The target is the putative homeobox protein PKNOX2-like from Penaeus.

Target sequence: MNASLSASDSRRRTHQHPREAIEVLTAWLTEHRDHPYPDDDQKASLVRRTGLSTQQVGHWFTNARRRLLPKLRADLTKE

Starting nanobody, numbered sequentially along the chain: QVQLQESGGGLVMTGGSLRLSCAVSGRTSGIYSMAWFRQAPGKEREFVSGMILILETTYSADSVKDRFTISRDKTKNTVYLQMNSLKPEDTAVYYCAAARTFFRSRLRNPETVNYWGQGTQVTVSS

The predicted pose of the binder on its target:
């Protein structure tokens, strides 16, 4: 299940919505899994890289911390 | 440290179907994507279909998009490629691939693949 991202909404506003916005956010979450809360500067960077709004990035992280992070932590502890 | 073992290849008639399997073993931490590539004689290895594991999102090359489907069975640590409506141009050695990237654009490039299987031959006859 995708997070609540919409390519059509981003296209209407920015033309810069990267096809890989979800992958950018997922990579960030993976790298920062011990403290999965972007500060203002980090969020601004993610906004620029993804073409999503600040609200969309925030909402994605709220959902991802509940739905993706547990799966990610379980996968990363497998040896 | 990751071992990939393909199976399910063989000879099939045009219009037929095959399902390839890739058994994944070893240390899989840090592997974020899986893909199938293929290489026909005299050609470069090319991307067929891929998956970003945690997102469970899949992508296929345009030439196979309506005919091939990648899937995964997490309980068996196995990735599959279902190939339908096979054509002679699908004849190739098919390779399972594992990569550390989350990005589909990088996964399409064989140089970013971290681990390869040995390959399984698929031959589609007229």
């Amino acid at each position: 299940m995708n997070a609540s991202l919409s390519a059509s909404d981003s296209r209407r506003r920015t033309h810069q919505h990267p096809r890989e916005a979800i992958e950018v956010l997922t990579a960030w979450l993976t790298e920062h899994r011990d403290h999965p809360y972007p500060d203002d500067d980090q969020k601004a960077s993610l906004v620029r890289r993804t073409g999503l709004s600040t609200q969309q990035v925030g909402h994605w992280f709220t959902n991802a911390r509940r739905r993706l992070l547990p799966k990610l932590r379980a996968d990363l502890t497998k040896e | 440290q990751v071992q990939l073992q393909e199976s399910g290849g063989g000879l099939v008639m045009t219009g037929g179907s095959l399902r390839l399997s890739c058994a994944v073993s070893g240390r899989t931490s840090g592997i974020y994507s899986m893909a199938w590539f293929r290489q026909a004689p005299g050609k470069e290895r090319e991307f067929v279909s891929g998956m970003i594991l945690i997102l469970e999102t899949t992508y296929s090359a345009d030439s196979v998009k309506d005919r091939f489907t990648i899937s995964r069975d997490k309980t068996k640590n196995t990735v599959y490629l279902q190939m339908n409506s096979l054509k002679p141009e699908d004849t190739a050695v098919y390779y399972c691939a594992a990569a550390r990237t989350f990005f589909r654009s990088r996964l399409r490039n064989p140089e970013t693949v971290n681990y390869w299987g040995q390959g399984t031959q698929v031959t589609v006859s007229s």

Every structure and every effect on binding described here comes from computation, not measurement.

## Mutant 1: L55W + F103H

With L55W + F103H, predicted binding is much weaker than for the starting design, which remains the baseline. In that design, the binder's L55 in CDR2 rests against target I22 and T26, while F103 in CDR3 lies across target E20, E23 and V24. The mutant cannot be placed on the target with confidence. Tryptophan may be too bulky and histidine too polar, but the pair does not separate these possibilities.

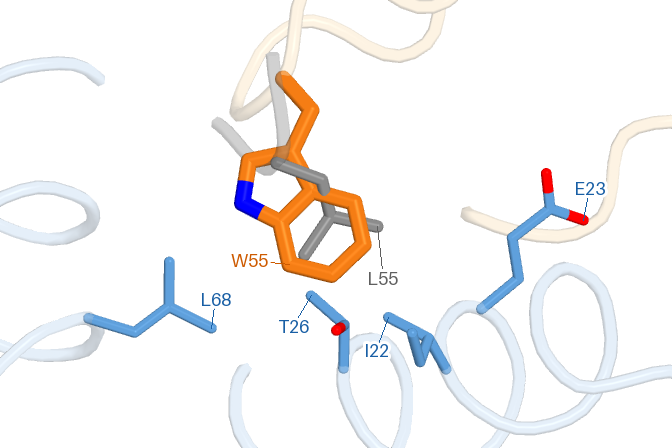
L55W near target I22, E23, T26 and L68, with the old side chain in gray, the new one in orange and target residues in blue. In every panel, a dashed line is a polar contact in that particular model; a bond that most other predictions lack is treated as absent in the text.

## Mutant 2: L55I + F102W

L55I + F102W is predicted to diminish binding and is set aside. The binder's F102, in CDR3, normally covers T26, A27 and T30 on a target helix, sharing T26 with L55. Both edits keep hydrophobic character, yet no reliable binding geometry emerges. Shape may be the difficulty, since isoleucine branches closer to the backbone than leucine and tryptophan needs more room than phenylalanine.

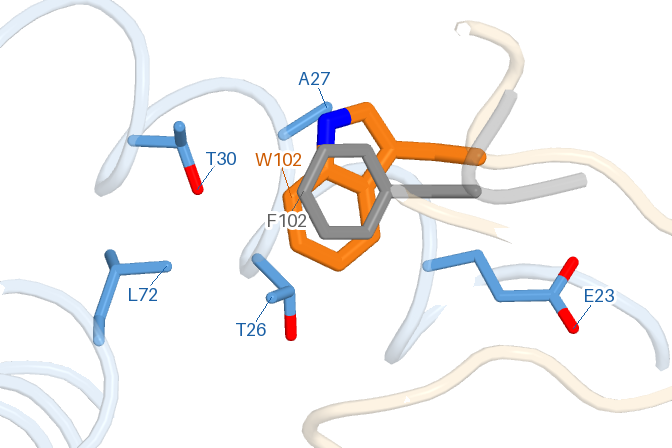
F102W beside target T26, A27 and T30.

## Mutant 3: Y32Q + F102Y

The Y32Q + F102Y mutant ranks far lower than the baseline. Binder residues Y32, in CDR1, and F102 both touch target T30 before the edits; afterwards the arrangement of the complex is uncertain. One edit exchanges a ring for a flexible amide and the other adds a hydroxyl, so either could disturb the fit around that threonine.

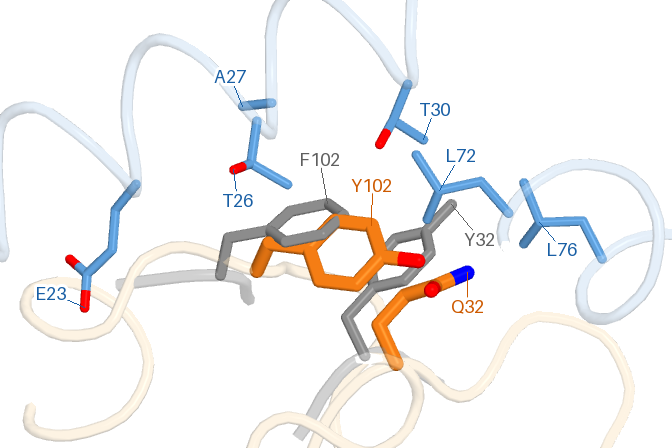
F102Y and Y32Q with target T26, A27, T30 and L72.

## Mutant 4: L55S

L55S alone is predicted to be severely damaging. Serine is too short to replace leucine's nonpolar surface against target I22 and T26, and the mutant has no dependable docked structure. This single edit suggests that hydrophobic contact from position 55 helps anchor CDR2 to the helix.

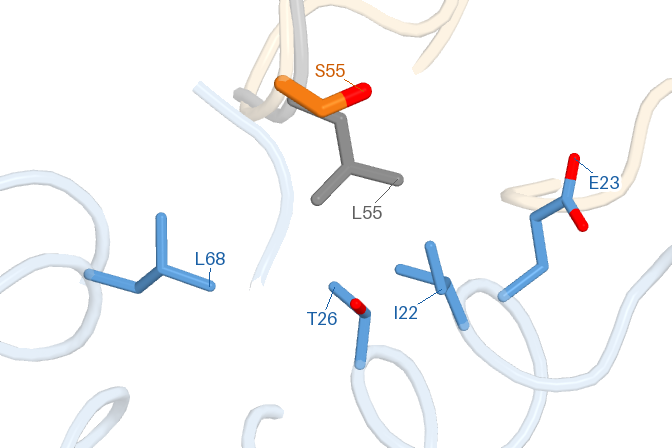
L55S laid onto the earlier design's pose, near target I22 and T26.

## Mutant 5: T57Y + F103L

T57Y + F103L is predicted to boost binding, and both edits enter the baseline. In CDR2, T57 makes no lasting contact with the target, whereas Y57 reaches target I22 and E23. In CDR3, L103 keeps phenylalanine's contacts with target E20, E23 and V24, so these do not require a ring. The added surface buried by tyrosine is a plausible source of the gain, although neither edit is tested alone.

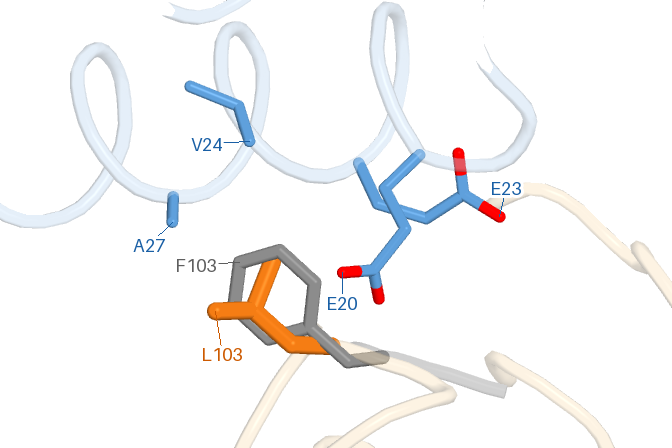
F103L among target E20, E23, V24 and A27.

## Mutant 6: I54D

Predicted binding is sharply reduced by I54D. The binder's I54, in CDR2, lies against K71 and L72 on another helical stretch of the target, and with aspartate the complex is no longer modelled convincingly. A nearby lysine might seem to invite an acid, but much of a lysine side chain is hydrocarbon. The site probably favors nonpolar contact, and burying a carboxylate beside leucine would be costly.

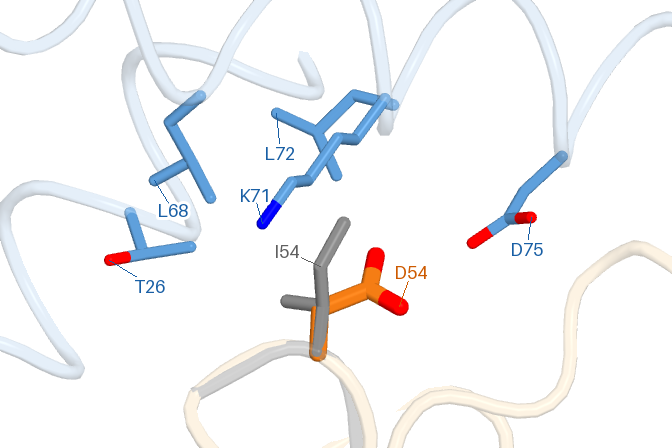
I54D laid onto the earlier design's pose, near target L68, K71, L72 and D75.

## Mutant 7: L103N + R104K

For L103N + R104K, predicted binding is far weaker. In the baseline, the binder's L103 covers target E20, E23 and V24, while R104 lies along target R19 and E20 and forms hydrogen bonds involving the backbone, despite sharing R19's positive charge. No trustworthy complex is obtained for the mutant. Asparagine gives up hydrophobic surface, and lysine keeps the charge without arginine's flat guanidinium group; their separate costs are unknown.

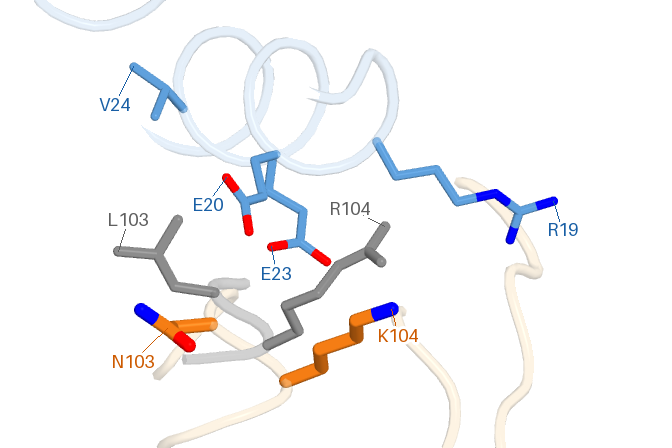
R104K and L103N with target R19, E20, E23 and V24.

## Mutant 8: L103E

L103E ranks lower than the baseline. Where leucine meets target E20, E23 and V24, glutamate only grazes E23, and the binder's S105 loses its hydrogen bonds to E20. A new contact between binder I52 and target E23 does not compensate. Repulsion from the target's glutamates and the loss of nonpolar contact with valine probably both contribute.

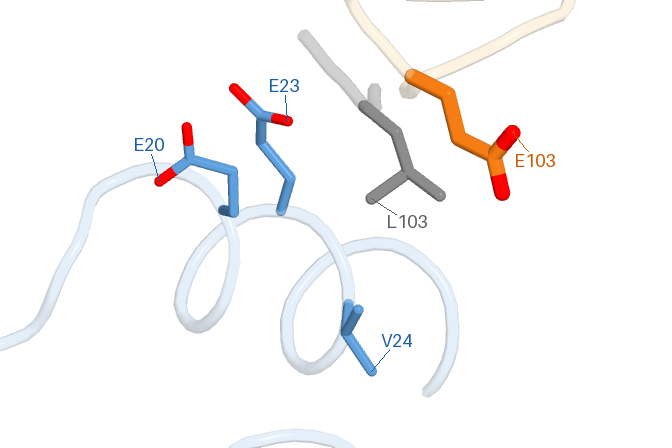
L103E facing target E20, E23 and V24.

## Mutant 9: F102H

Predicted binding is improved by F102H, which is carried into the baseline. Histidine retains phenylalanine's contacts with target T26, A27 and T30 and adds a hydrogen bond to T30. A compact ring with polar nitrogens appears well suited to this patch, where threonines offer both methyl and hydroxyl groups. The binder also shifts on the target, so the new bond may be only part of the explanation.

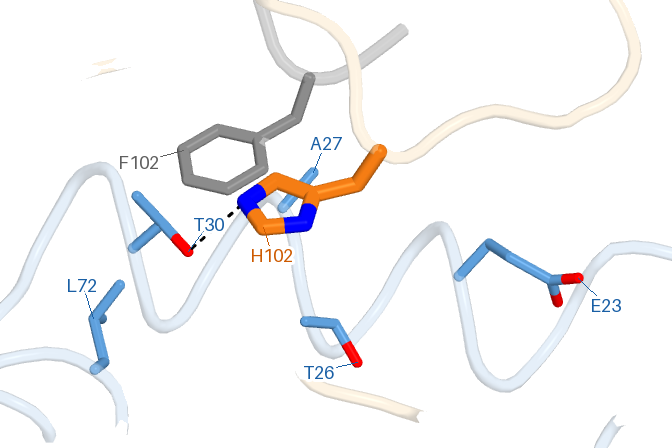
F102H against target T26, A27 and T30.

## Mutant 10: Y32L

Y32L is predicted to diminish binding greatly. The binder's tyrosine rests on target T30, and its replacement by leucine leaves the docking unresolved. Hydrophobicity alone therefore seems insufficient at position 32. Tyrosine's reach, flat ring or hydroxyl may matter, though its modest contact does not explain so large an effect.

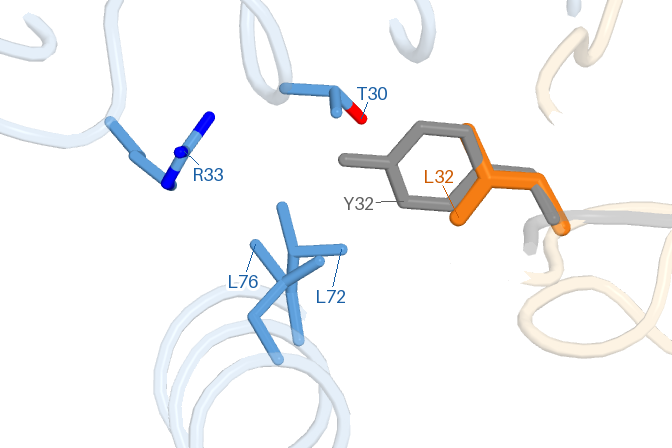
Y32L near target T30, R33, L72 and L76.

## Mutant 11: L55T + R104I

The L55T + R104I pair ranks well below the baseline, by a wide margin. At this stage the binder's L55 touches target I22 and E23, while R104 forms a salt bridge with E23 and a backbone hydrogen bond to E20. The mutant's position on the target is indeterminate. A small polar residue at 55 recalls L55S, but isoleucine also removes the salt bridge, so the loss cannot be assigned to either edit.

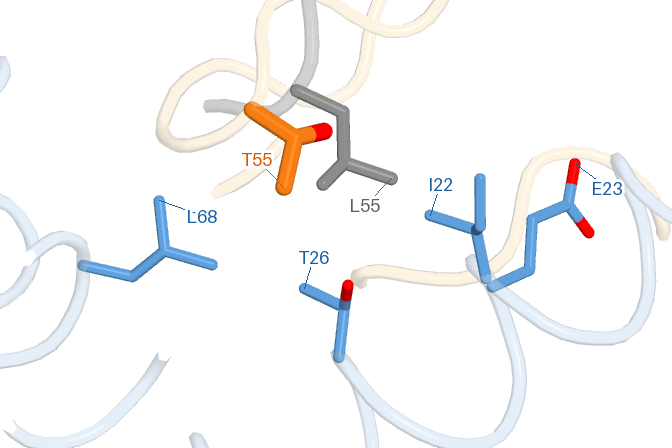
L55T beside target I22, E23 and T26.

## Mutant 12: Y32V + L103F

Y32V + L103F is predicted to be highly damaging. The edits alter the binder's contacts with target T30 and with the E20, E23 and V24 patch, and no credible complex results. Phenylalanine occupies position 103 in the starting design, whereas valine, like leucine, strips position 32 of its ring. Y32V is thus the likelier cause, although phenylalanine could fit less well in the current baseline.

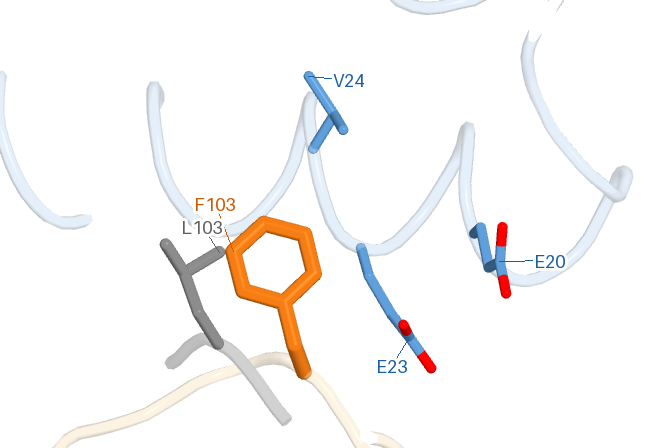
L103F next to target E20, E23 and V24.

## Mutant 13: L103H

With L103H, predicted binding is weaker. Histidine keeps contact with target E23 and V24 but not E20. The binder's R104 loses its salt bridge to E23, and both R104 and S105 lose backbone hydrogen bonds to E20. Elsewhere, binder R27 gains a salt bridge to target E79, and binder Y57 and T58 engage target R19, without offsetting the loss. The polar ring that suits position 102 seems less suitable than leucine one residue along.

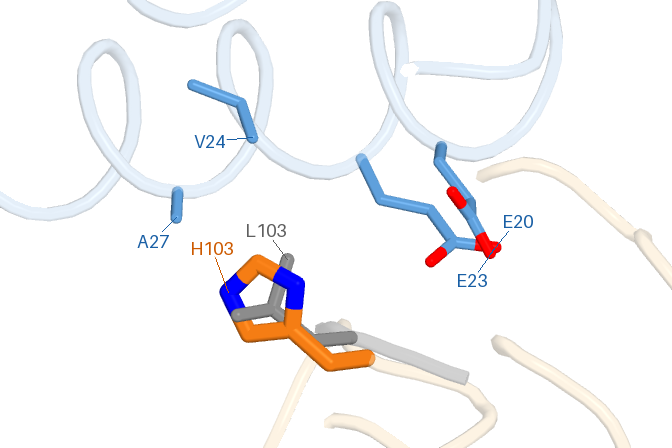
L103H with target E20, E23, V24 and A27.

## Mutant 14: Y32N

Predicted binding is reduced with Y32N. The shorter asparagine makes only glancing contact with target T30, and the binder's I54 loses its contact with target L68. Together with Y32L, this suggests that tyrosine helps seat the neighboring CDR2 loop as well as touching the target itself.

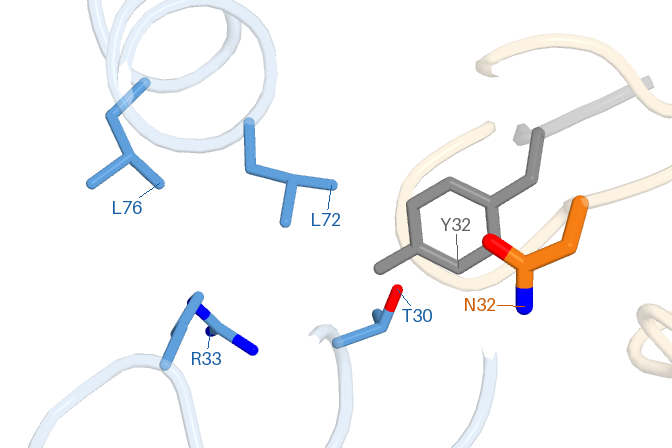
Y32N near target T30, R33 and L72.

## Mutant 15: R104Y + N114D

R104Y + N114D is predicted to be advantageous and becomes the baseline. Y104 gives up arginine's contacts with target E20 and its salt bridge to E23, forming a backbone hydrogen bond to E23 instead. Position 114, also in CDR3, has no persistent target contact before or after.

The surrounding interface rearranges. Binder Y57 and Y59 now lie against target R19, to which T58 makes a backbone hydrogen bond. Meanwhile, binder L103 and S105 lose interactions with target E20, and H102 is less closely packed against target T30 but keeps its hydrogen bond. Both edits make the binder less positive, which might ease its approach to R19. However, similar R19 contacts appear with L103H, so they do not by themselves explain the gain, and neither edit can be credited alone.

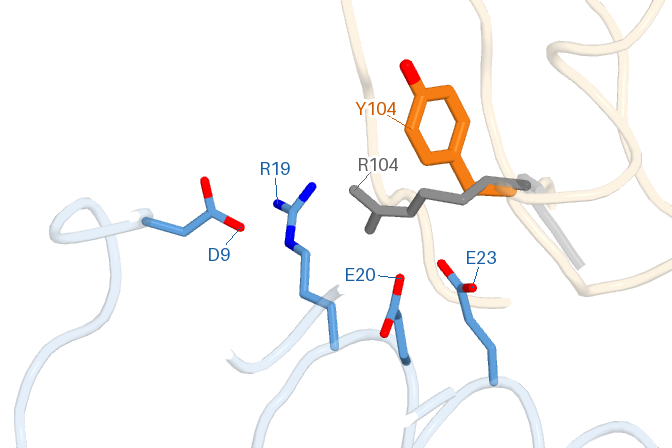
R104Y with target R19, E20 and E23.

## Mutant 16: Y57S + H102P

Predicted binding is much weaker for Y57S + H102P. Serine loses tyrosine's hold on target R19, I22 and E23. Proline touches target T30 but lacks histidine's hydrogen bond and its contacts with T26 and A27. The binder shifts: Y32, L53 and L103 gain contacts with target L72, L76 and A27, respectively, while S29 leaves target L76 and L103 leaves target V24. These new contacts apparently cannot replace the combined coverage of the two aromatic rings.

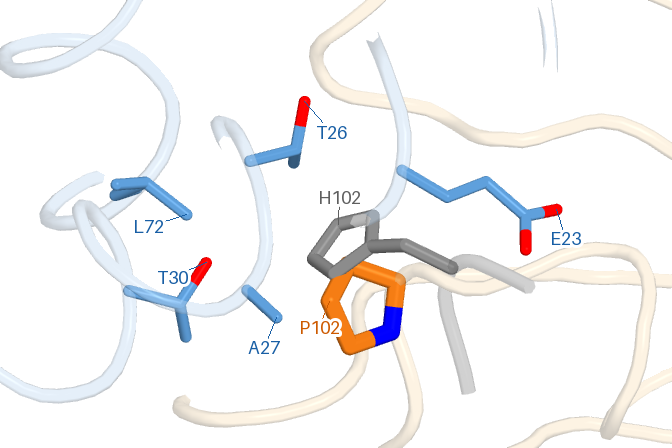
H102P near target T26, A27 and T30.

## Mutant 17: R106E

R106E is predicted to be tolerated, with binding essentially unchanged, and is not carried forward. Neither arginine nor glutamate at this CDR3 position makes sustained contact with the target, which probably explains why reversing the charge matters little. The binder's S29 loses contact with target L76 at no evident cost.

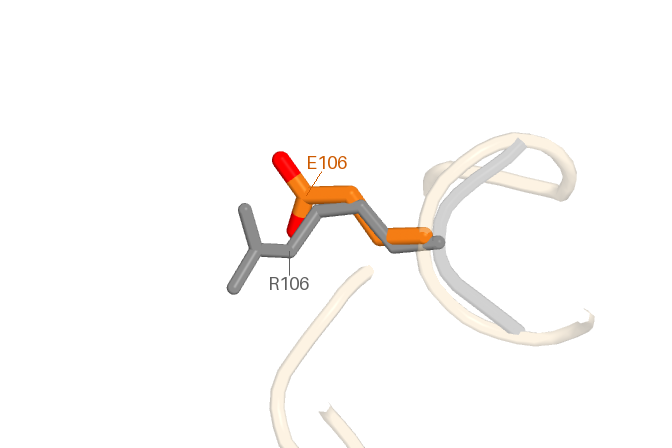
R106E, with no target residue close enough to be drawn.

## The resulting design

The best design overall is mutant 15, which carries T57Y + F102H + F103L + R104Y + N114D. Its predicted binding is far stronger than that of the starting nanobody, and its interface is modelled with confidence.

Final sequence: QVQLQESGGGLVMTGGSLRLSCAVSGRTSGIYSMAWFRQAPGKEREFVSGMILILEYTYSADSVKDRFTISRDKTKNTVYLQMNSLKPEDTAVYYCAAARTHLYSRLRNPETVDYWGQGTQVTVSS

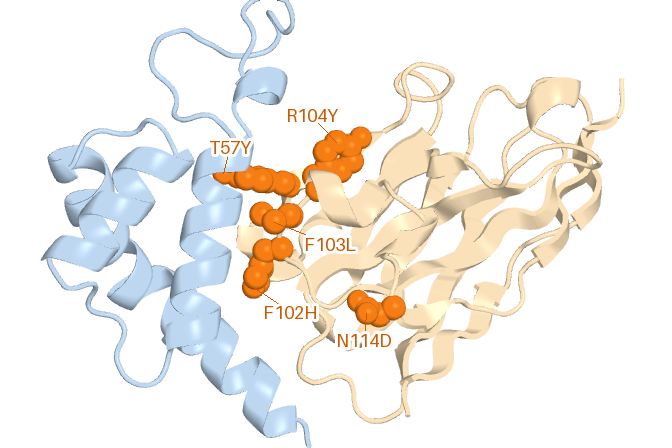
The whole final complex, with the target in pale blue, the binder in pale orange and side chains that differ from the start as orange spheres.

The predictions favor a binder that covers the target's helical face from R19 to T30 with closely fitted nonpolar and aromatic side chains. In CDR2, they favor leucine at 55 against target I22, E23 and T26, and isoleucine at 54 against target L68, K71 and L72. Binder Y57, T58 and Y59 extend this surface to target R19. In CDR3, they favor histidine at 102, hydrogen bonded to target T30, and a hydrophobic residue such as leucine at 103 over target E23 and V24. Y57, L103 and Y104 have support as members of paired edits, and the last shows that a salt bridge from 104 to target E23 is dispensable in that setting. In CDR1, tyrosine is preferred at 32 beside target T30, while R27 and S29 reach target E79 with untested benefit.

The predictions disfavor acids at binder positions 54 and 103, a polar ring at 103, a small polar residue at 55, and aliphatic or amide replacements for Y32. Reversing the charge at 106, away from the interface, offers no predicted gain.